Designing a minibinder against a DUF5680 protein

How can a small protein cover a surface where aromatic rings and methionines lie beside acids and bases? Greasy groups gain from burial, while polar groups need a partner for the water they give up. That is the problem posed by this site on a DUF5680 domain-containing protein from Orbaceae. Every structure and effect here is computed rather than measured, and mutants are judged by how well their predicted interfaces rate.

The target sequence: MDINELYLHQFKSFLLKAKLHGYAGGDRLKIRSSDFSKKYLYEEDEFSYEDRYFGEFVDMGQEIVRYKGIPVWGMSYRGGIFSLYDDNKQKVFNFLRLALNEVDNQLPIRGPTLYQNGTYTYKNCTLGDLMSFTGHEEIWEGNEQICFRYYLGGMIRGRYNKEMKVI

The starting binder, of 87 residues: SSPAARALYRQALNLFEFGESFFVLDHDPDDPDFEKAYKKFAKGALKRYSKKSKDKKLIKRFEEAQKASLKFLIGKPDDFDYDEFLD

Structure prediction before any mutation:
Amino acid sequence: MDINELYLHQFKSFLLKAKLHGYAGGDRLKIRSSDFSKKYLYEEDEFSYEDRYFGEFVDMGQEIVRYKGIPVWGMSYRGGIFSLYDDNKQKVFNFLRLALNEVDNQLPIRGPTLYQNGTYTYKNCTLGDLMSFTGHEEIWEGNEQICFRYYLGGMIRGRYNKEMKVI
Amino acid sequence: SSPAARALYRQALNLFEFGESFFVLDHDPDDPDFEKAYKKFAKGALKRYSKKSKDKKLIKRFEEAQKASLKFLIGKPDDFDYDEFLD
């Protein structure tokens, strides 16, 4: 395994833990801020993860991974529950958490391609790879779509010379 | 170059660039050994890519991209801003 593959492996390992610890791990670690954002934080060694979003029924947010304080990876997203199903929010989002806990260890972005539990079906399609991707997830009950989310992300590359050591 | 060769090139380049973003945080460009460490790092990525690719043009382009990145990281002047029309 060359050094590039080692960095990718370390990053994948961290991201998987962060994803399972964050939103998918439940509400008790959620942080609310005065700017009306909500976030989940996770840190291990030189890595940190922040998922920060706005909204409750329909959200807009981002996830950023930093290495030694510098952003190296991120994902933006928008999604939520169609308003007809607002009364089901808790059930739908609990199901979403179950689906996200079945995340692919090799592509820890969202949930698996397909996950079913009870009357709900989670569907997900990711195009690209961990370093550059787009995707879309949905939740269905029977023939009715209840939840959607579009996302995109990948590596964040900064530039600097020796006079500007970061960014 | 074929579509498959170009896809392989982009994948290899993405892997190298992602790894480089960590490398430059683990190493100080002002360190006397930085260039040596970078060349070792870059050689590993080039070797891995060149084992998978038969496209000599893209392999050369990959190496050129690595050299250009090193040049930027250590702050050597780009010899193109002449200039030559400075009076």

The binder's first helix lies across the site, with its second helix beside the target's N-terminus. Each mutant is made from, and compared with, the incumbent, the best design so far. Residues are the binder's unless assigned to the target.

Take E17V, F22L and R48H. Glu17 and Arg48 form salt bridges with target Arg157 and Glu5, and Phe22 sits among target Tyr7, Phe11, Phe47, Tyr67 and Val72. What does the trio do to predicted affinity? Raises it, and all three carry forward. Val17 rests on target Met155 and Arg157, Leu22 keeps its neighbours except Phe11, and His48 hydrogen-bonds to Glu5. Those salt bridges seem dispensable, though no single substitution can claim the gain.

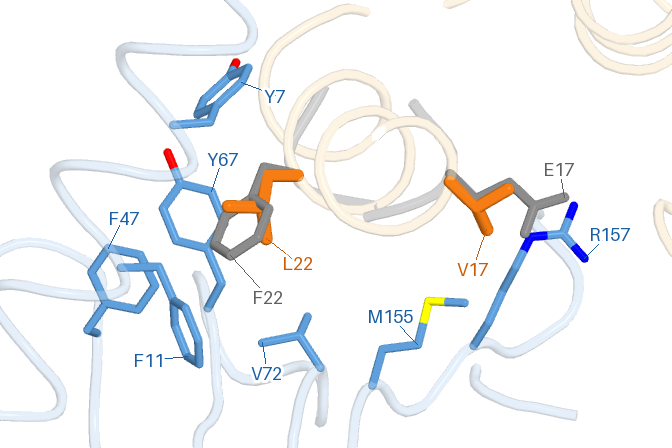
F22L and E17V near target Tyr7, Phe47 and Arg157, with old side chains gray, new ones orange and target residues blue. The close-ups each come from a single predicted structure, whose polar contacts are dashed; some don't hold up in repeat predictions, and the text doesn't count them.

Next come N14I and F23D, where Asn14 touches target Met155 and Phe23 leans on target Tyr7. The predicted consequence for binding? Decline, and a steep one. No reliable pose emerges. Aspartate is probably a poor replacement for a ring against tyrosine, but Ile14 may also contribute.

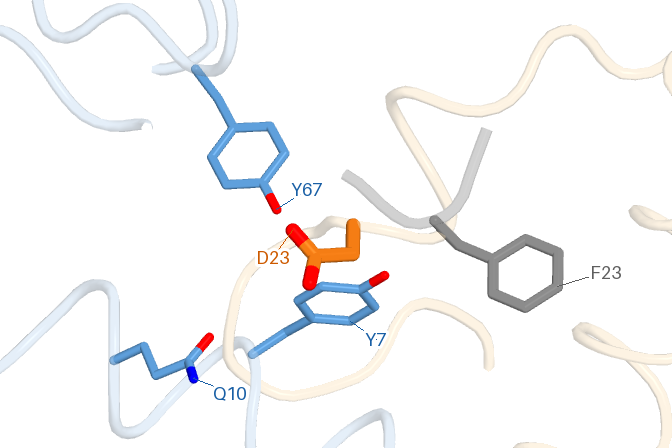
F23D, overlaid on the earlier pose, near target Tyr7, Gln10 and Tyr67.

Phe18 nestles among target Phe11, Val72, Met131 and Met155, while Glu20 has no lasting contact. With F18E and E20S, is the mutant predicted to bind less well than the incumbent? Yes, far less well. It cannot be placed with confidence, plausibly because burying a carboxylate in that greasy pocket is costly.

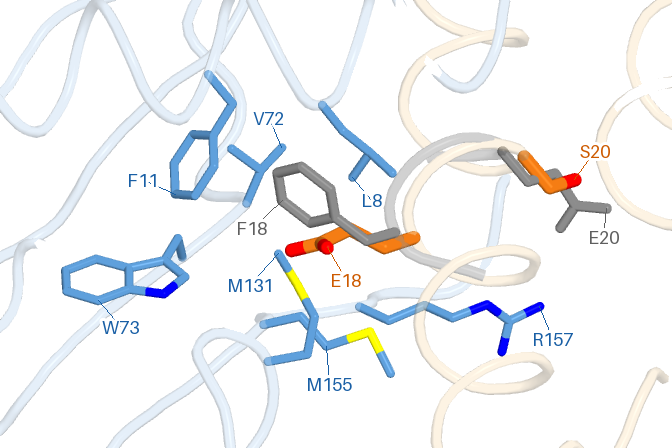
F18E and E20S, overlaid on the earlier pose, near target Phe11, Met131 and Met155.

Now try Q11R, F16M, F18I and F41L. Gln11 and Phe16 graze target Asp129 and Asn4, Phe18 fills its pocket, and Phe41 covers target Ile3, Asn4 and Tyr7. What happens to modelled affinity? It falls sharply. The binder adopts another pose, with Ile18 on target Asn94, Arg97 and Leu98, and Arg11 reaching target Asn105. Shrinking two aromatic contacts together may loosen the original arrangement.

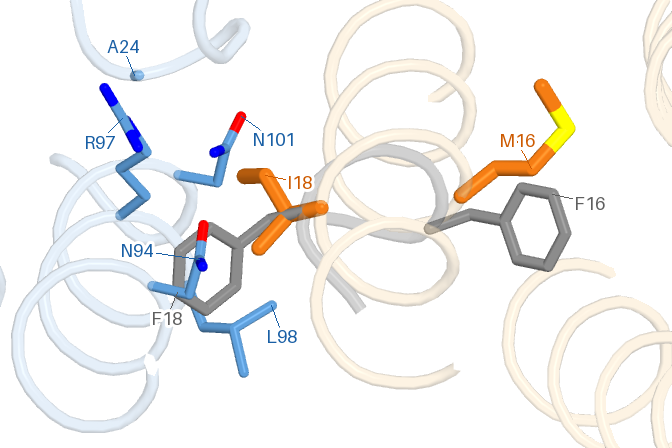
F18I and F16M near target Asn94, Arg97 and Leu98, with the old binder overlaid on the new pose.

Consider Q11H, D30E, F41Y and F72M. Gln11 and Phe72 only brush target Asp129 and Arg159, Asp30 has no steady partner, and Phe41 lies over the target's first helix. A verdict on the predicted effect? Decline. His11 and Tyr41 hydrogen-bond to target Asp129 and Asn4, but Tyr41 leaves target Tyr7 and Val24 leaves target Tyr160. The new bonds may not repay the lost packing.

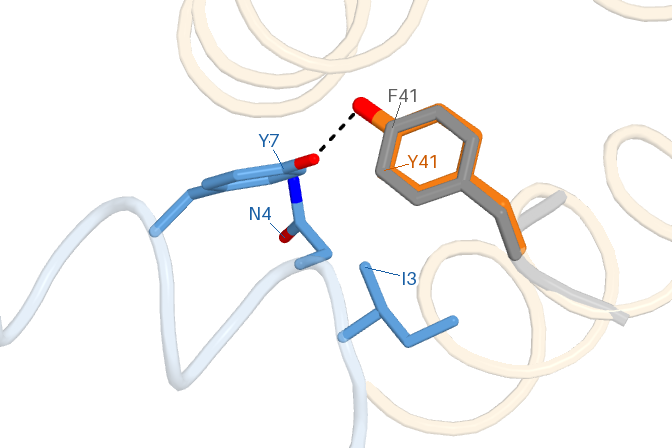
F41Y beside target Ile3, Asn4 and Tyr7.

Phe23 rests on target Tyr7, and Leu73 just reaches target Tyr160. Do F23I and L73A weaken predicted binding? Yes, greatly. No trustworthy pose is found. Isoleucine is greasy but lacks a flat face, which may matter here, and Ala73 could also unsettle the binder's fold.

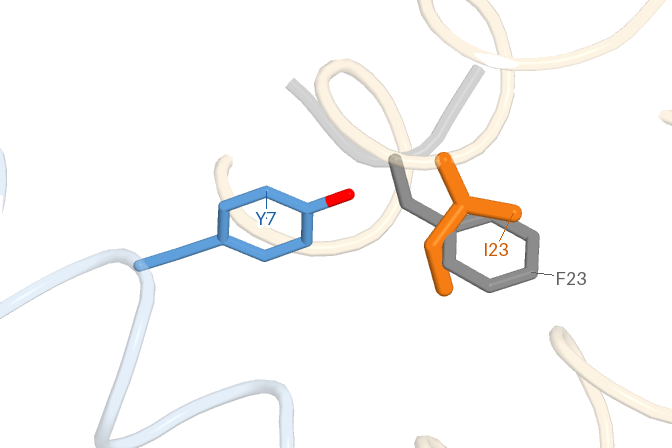
F23I, overlaid on the earlier pose, beside target Tyr7.

Gly19 scarcely meets target Asn4 and Tyr7, and His48 bonds to target Glu5. What do G19L and H48R do to computed affinity? Raise it, so this mutant becomes the incumbent. The pose shifts, Leu19 settles against target Asn4, Tyr7 and Leu8, and Arg48 only skims Leu8. Leucine likely fills space that glycine leaves empty, and it suits a helix better too.

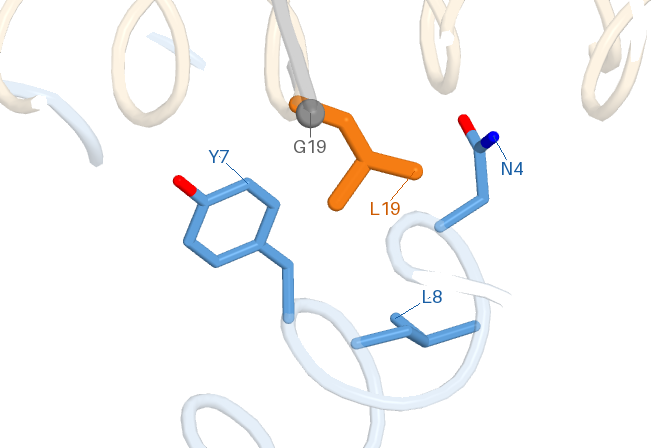
G19L among target Asn4, Tyr7 and Leu8.

Turn to L22M, F41L, P77M and D79E. Leu22 touches target Tyr7, Tyr67 and Val72, Phe41 touches target Ile3 and Asn4, and the two loop residues have no regular partner. The predicted result? Improvement, and all four stay. In another shift of pose, Met22 trades Val72 for target Phe47, Leu41 keeps phenylalanine's contacts, and Asp83 pairs with target Arg157. Flexible methionine may suit the aromatic cluster, but the credit cannot be divided.

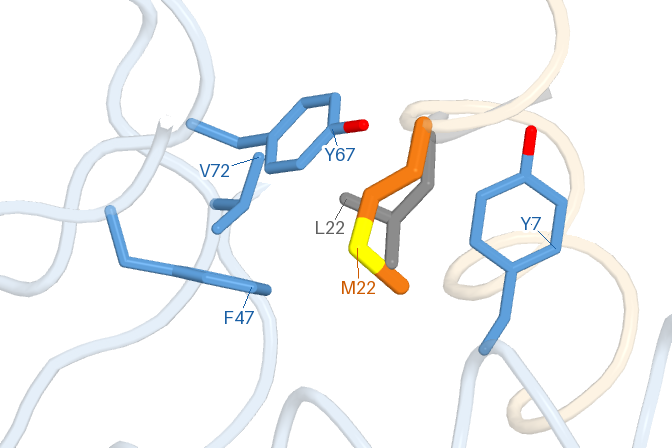
L22M among target Tyr7, Phe47, Tyr67 and Val72.

Gly44 lies just within reach of target Asp2 and Asn4, and Ala45 of Asn4. With G44Y and A45Q, is binding expected to be weaker? Yes, much weaker. Tyr44 and Gln45 hydrogen-bond to target Glu5 and Asn4, yet Leu19 loses Asn4 and Tyr7. Added bulk on the second helix may prop the first away from the surface.

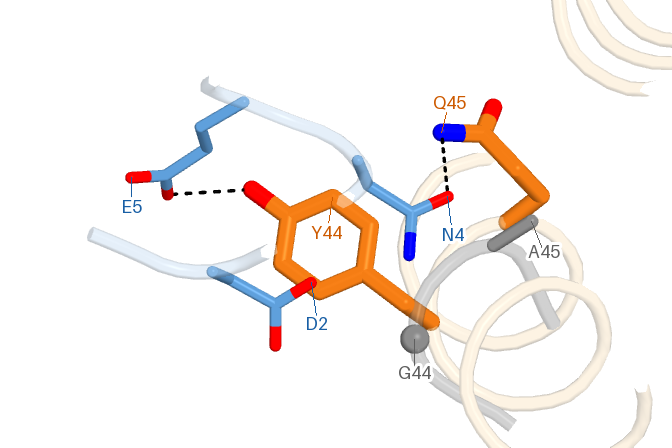
G44Y and A45Q beside target Asp2, Asn4 and Glu5.

Leu19 contacts target Asn4, Tyr7 and Leu8, while Asp78 makes no steady contact. How do L19M and D78H affect predicted affinity? They reduce it. Met19 misses Leu8, and His78 finds no partner. A branched tip may fill this spot better than a straight chain, although the loop change could contribute.

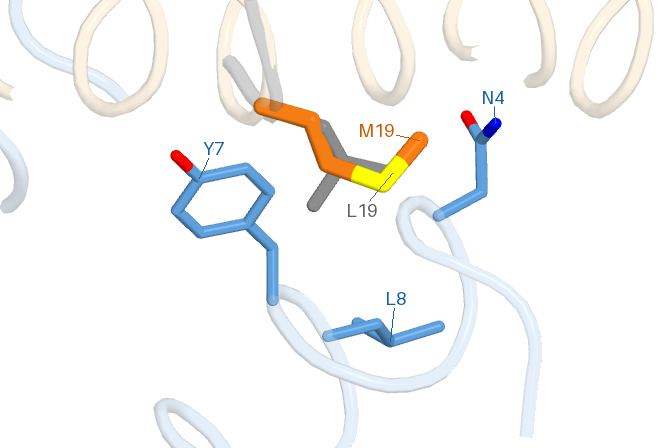
L19M near target Asn4, Tyr7 and Leu8.

Now F18Y adds a hydroxyl to the ring between target Phe11, Val72, Met131 and Met155, and P29N alters a loop residue with no lasting contact. A verdict on the modelled effect? Decline, a large one. The pose becomes uncertain. The pocket may offer a hydroxyl neither room nor a partner, though losing proline could matter too.

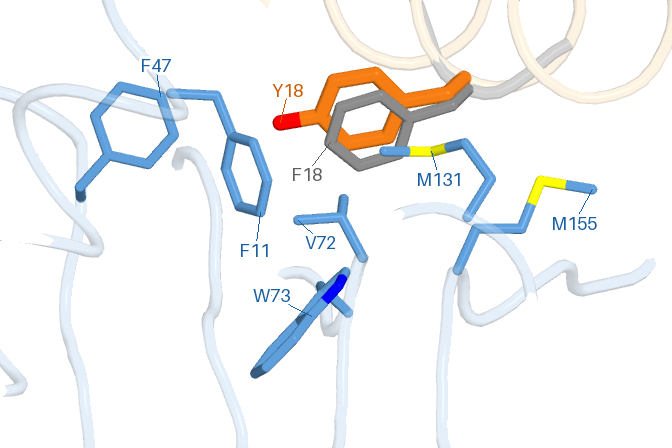
F18Y, overlaid on the earlier pose, near target Phe11, Trp73 and Met155.

Take Q11P, L19K, R48E and F72Q. In the incumbent, Gln11 bonds to target Asp129, Leu19 lies on the target's first helix, Arg48 pairs with target Asp2 and Glu5, and Phe72 touches target Tyr160. Is this mutant predicted to bind less well? Yes, far less. Lys19 bonds to target Asn4 but loses Leu8, Glu48 sits near the like charge of Glu5, and positions 11 and 72 lose their hold. Repulsion, lost packing and a proline within a helix are all plausible causes.

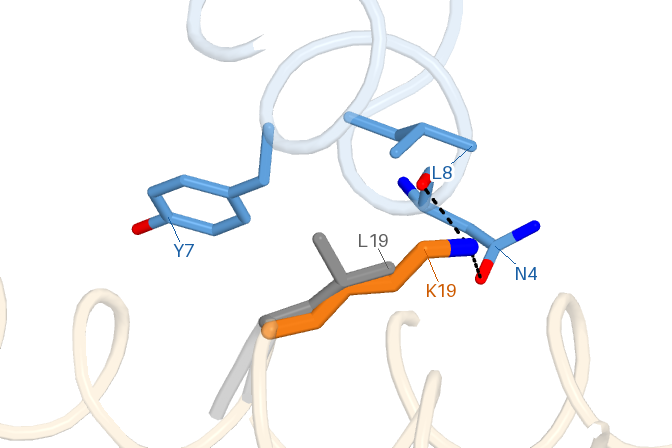
L19K near target Asn4, Tyr7 and Leu8.

Val17 rests on target Met155 and Arg157, and Met22 on target Tyr7, Phe47 and Tyr67. What do V17E and M22L do to predicted affinity? Leave it about the same, and the incumbent stays. Glu17 restores the Arg157 salt bridge and Leu22 swaps Phe47 for target Val72, while Gln11 and Phe72 lose contacts. Either both positions tolerate these alternatives, or their effects cancel.

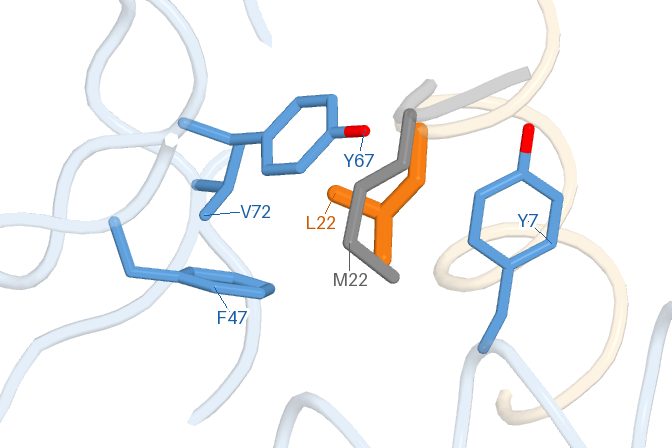
M22L among target Tyr7, Phe47, Tyr67 and Val72.

Next are L25M, G44Q and R48W. Leu25 lies on target Tyr67 and Ile70 with a backbone hydrogen bond to Lys68, Gly44 grazes target Asp2 and Asn4, and Arg48 pairs with Asp2 and Glu5. The computed consequence? Decline, by a wide margin. Met25 still packs but the backbone bond goes, Gln44 presses on Asp2, and Trp48 has no steady contact. Lost polar pairings and crowding at 44 may each contribute.

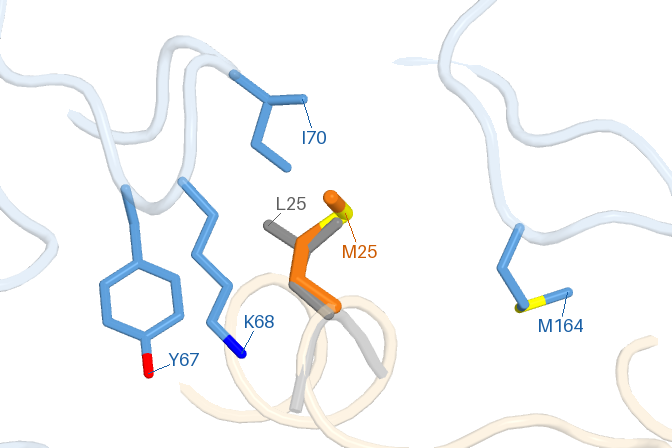
L25M near target Tyr67, Lys68 and Ile70.

Phe16 brushes target Asn4, Leu25 meets target Tyr67, Lys68 and Ile70, and Leu41 covers target Ile3 and Asn4. Do F16I, L25I and L41A weaken modelled binding? Yes, severely. No dependable pose remains. Alanine removes packing, and two added β-branched residues may strain the first helix.

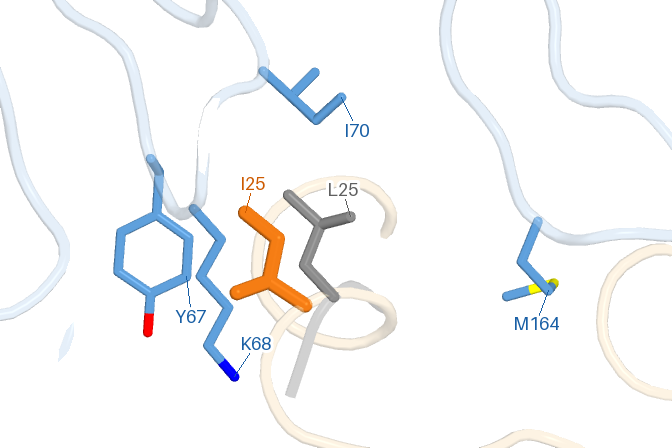
L25I, overlaid on the earlier pose, near target Tyr67, Lys68 and Ile70.

Consider L15F, V17F, F23Y and F72H. Leu15 touches target Leu8 and Met131, Val17 target Met155 and Arg157, Phe23 target Tyr7, and Phe72 target Tyr160. What becomes of predicted affinity? It drops steeply. Phe15 trades Leu8 for target Asp129, Phe17 and Tyr23 keep the old partners, His72 leaves Tyr160, and Asp83 loses its bridge to Arg157. The added rings may be too bulky to sit alongside the existing contacts.

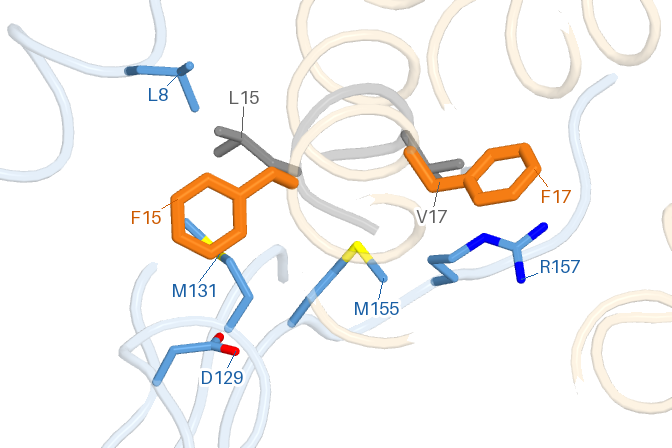
L15F and V17F near target Leu8, Met131, Met155 and Arg157.

Leu41 covers target Ile3 and Asn4, and Arg48 forms salt bridges with target Asp2 and Glu5. A verdict on the predicted effect of L41F and R48H? Improvement, and both carry forward. Phe41 keeps the same partners, while His48 lies against both acids and hydrogen-bonds to Asp2. The rings may fit more snugly, but the contacts alone do not explain the gain.

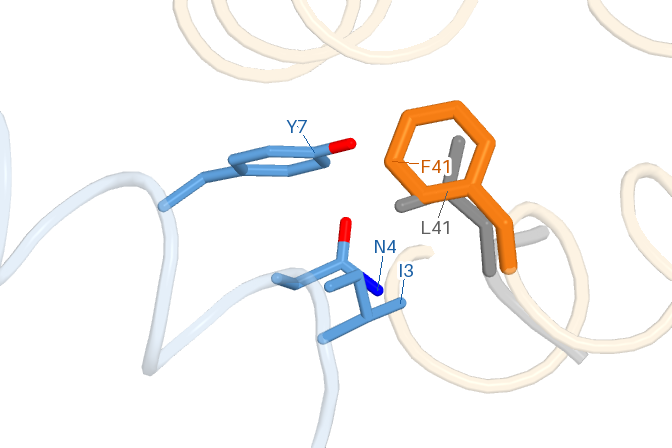
L41F beside target Ile3, Asn4 and Tyr7.

Asn14 touches target Met155, and Met22 touches target Tyr7, Phe47 and Tyr67. With N14V and M22F, is the mutant predicted to bind less well? Yes, far less well. Val14 adds target Met131 and Phe22 adds target Phe11 and Val72, but Phe23 comes off Tyr7. The larger ring may displace its neighbour, or position 14 may dislike β-branching, as the isoleucine mutant also allows.

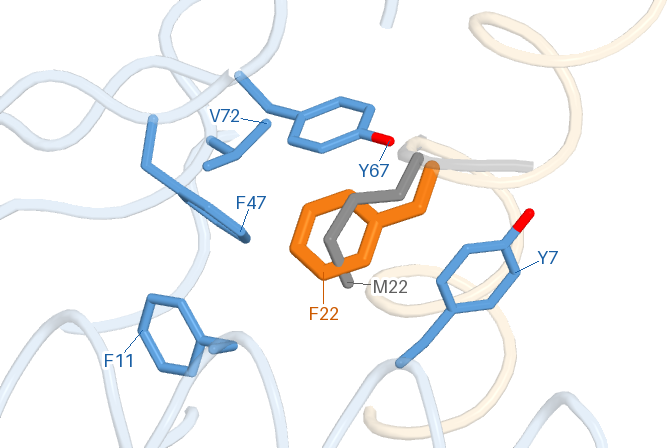
M22F among target Tyr7, Phe11, Phe47, Tyr67 and Val72.

The best design is therefore the one produced by L41F and R48H. It differs from the start by E17V, G19L, F22M, R48H, P77M and D79E, and is predicted to bind far better, with a confidently modelled interface.

Its sequence: SSPAARALYRQALNLFVFLESMFVLDHDPDDPDFEKAYKKFAKGALKHYSKKSKDKKLIKRFEEAQKASLKFLIGKMDEFDYDEFLD

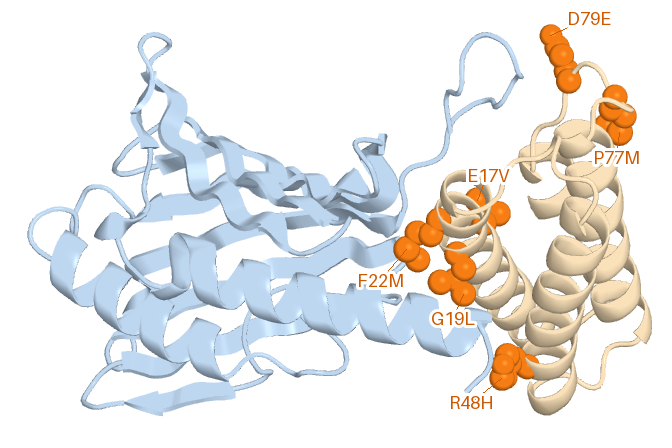
The final complex, with the target pale blue, the binder pale orange and side chains that differ from the start as orange spheres.

So what does this target want? Since substitutions always come in groups, each preference is an inference. The predictions favor a closely fitted, greasy first helix: Phe18 in the pocket of target Phe11, Val72, Met131 and Met155, Leu15 and Leu19 on target Leu8, methionine or leucine at 22 among the target's aromatics, Phe23 on target Tyr7, and Leu25 on target Tyr67 and Ile70. Position 17 appears to accept valine or glutamate.

Around that core, they favor Phe41 over target Ile3 and Asn4, histidine or else arginine at 48 beside the target's N-terminal acids, and Phe72 on target Tyr160. The best design also keeps Asp26 bonded to target Tyr7, Tyr67 and Lys68, an untested contact, and sets Asp81 and Asp83 against target Arg157. The predictions argue against replacing Phe18 or Phe23, β-branching at 14, charge at 19, an acid at 48, and bulk at 44 and 45, even where it brings new hydrogen bonds.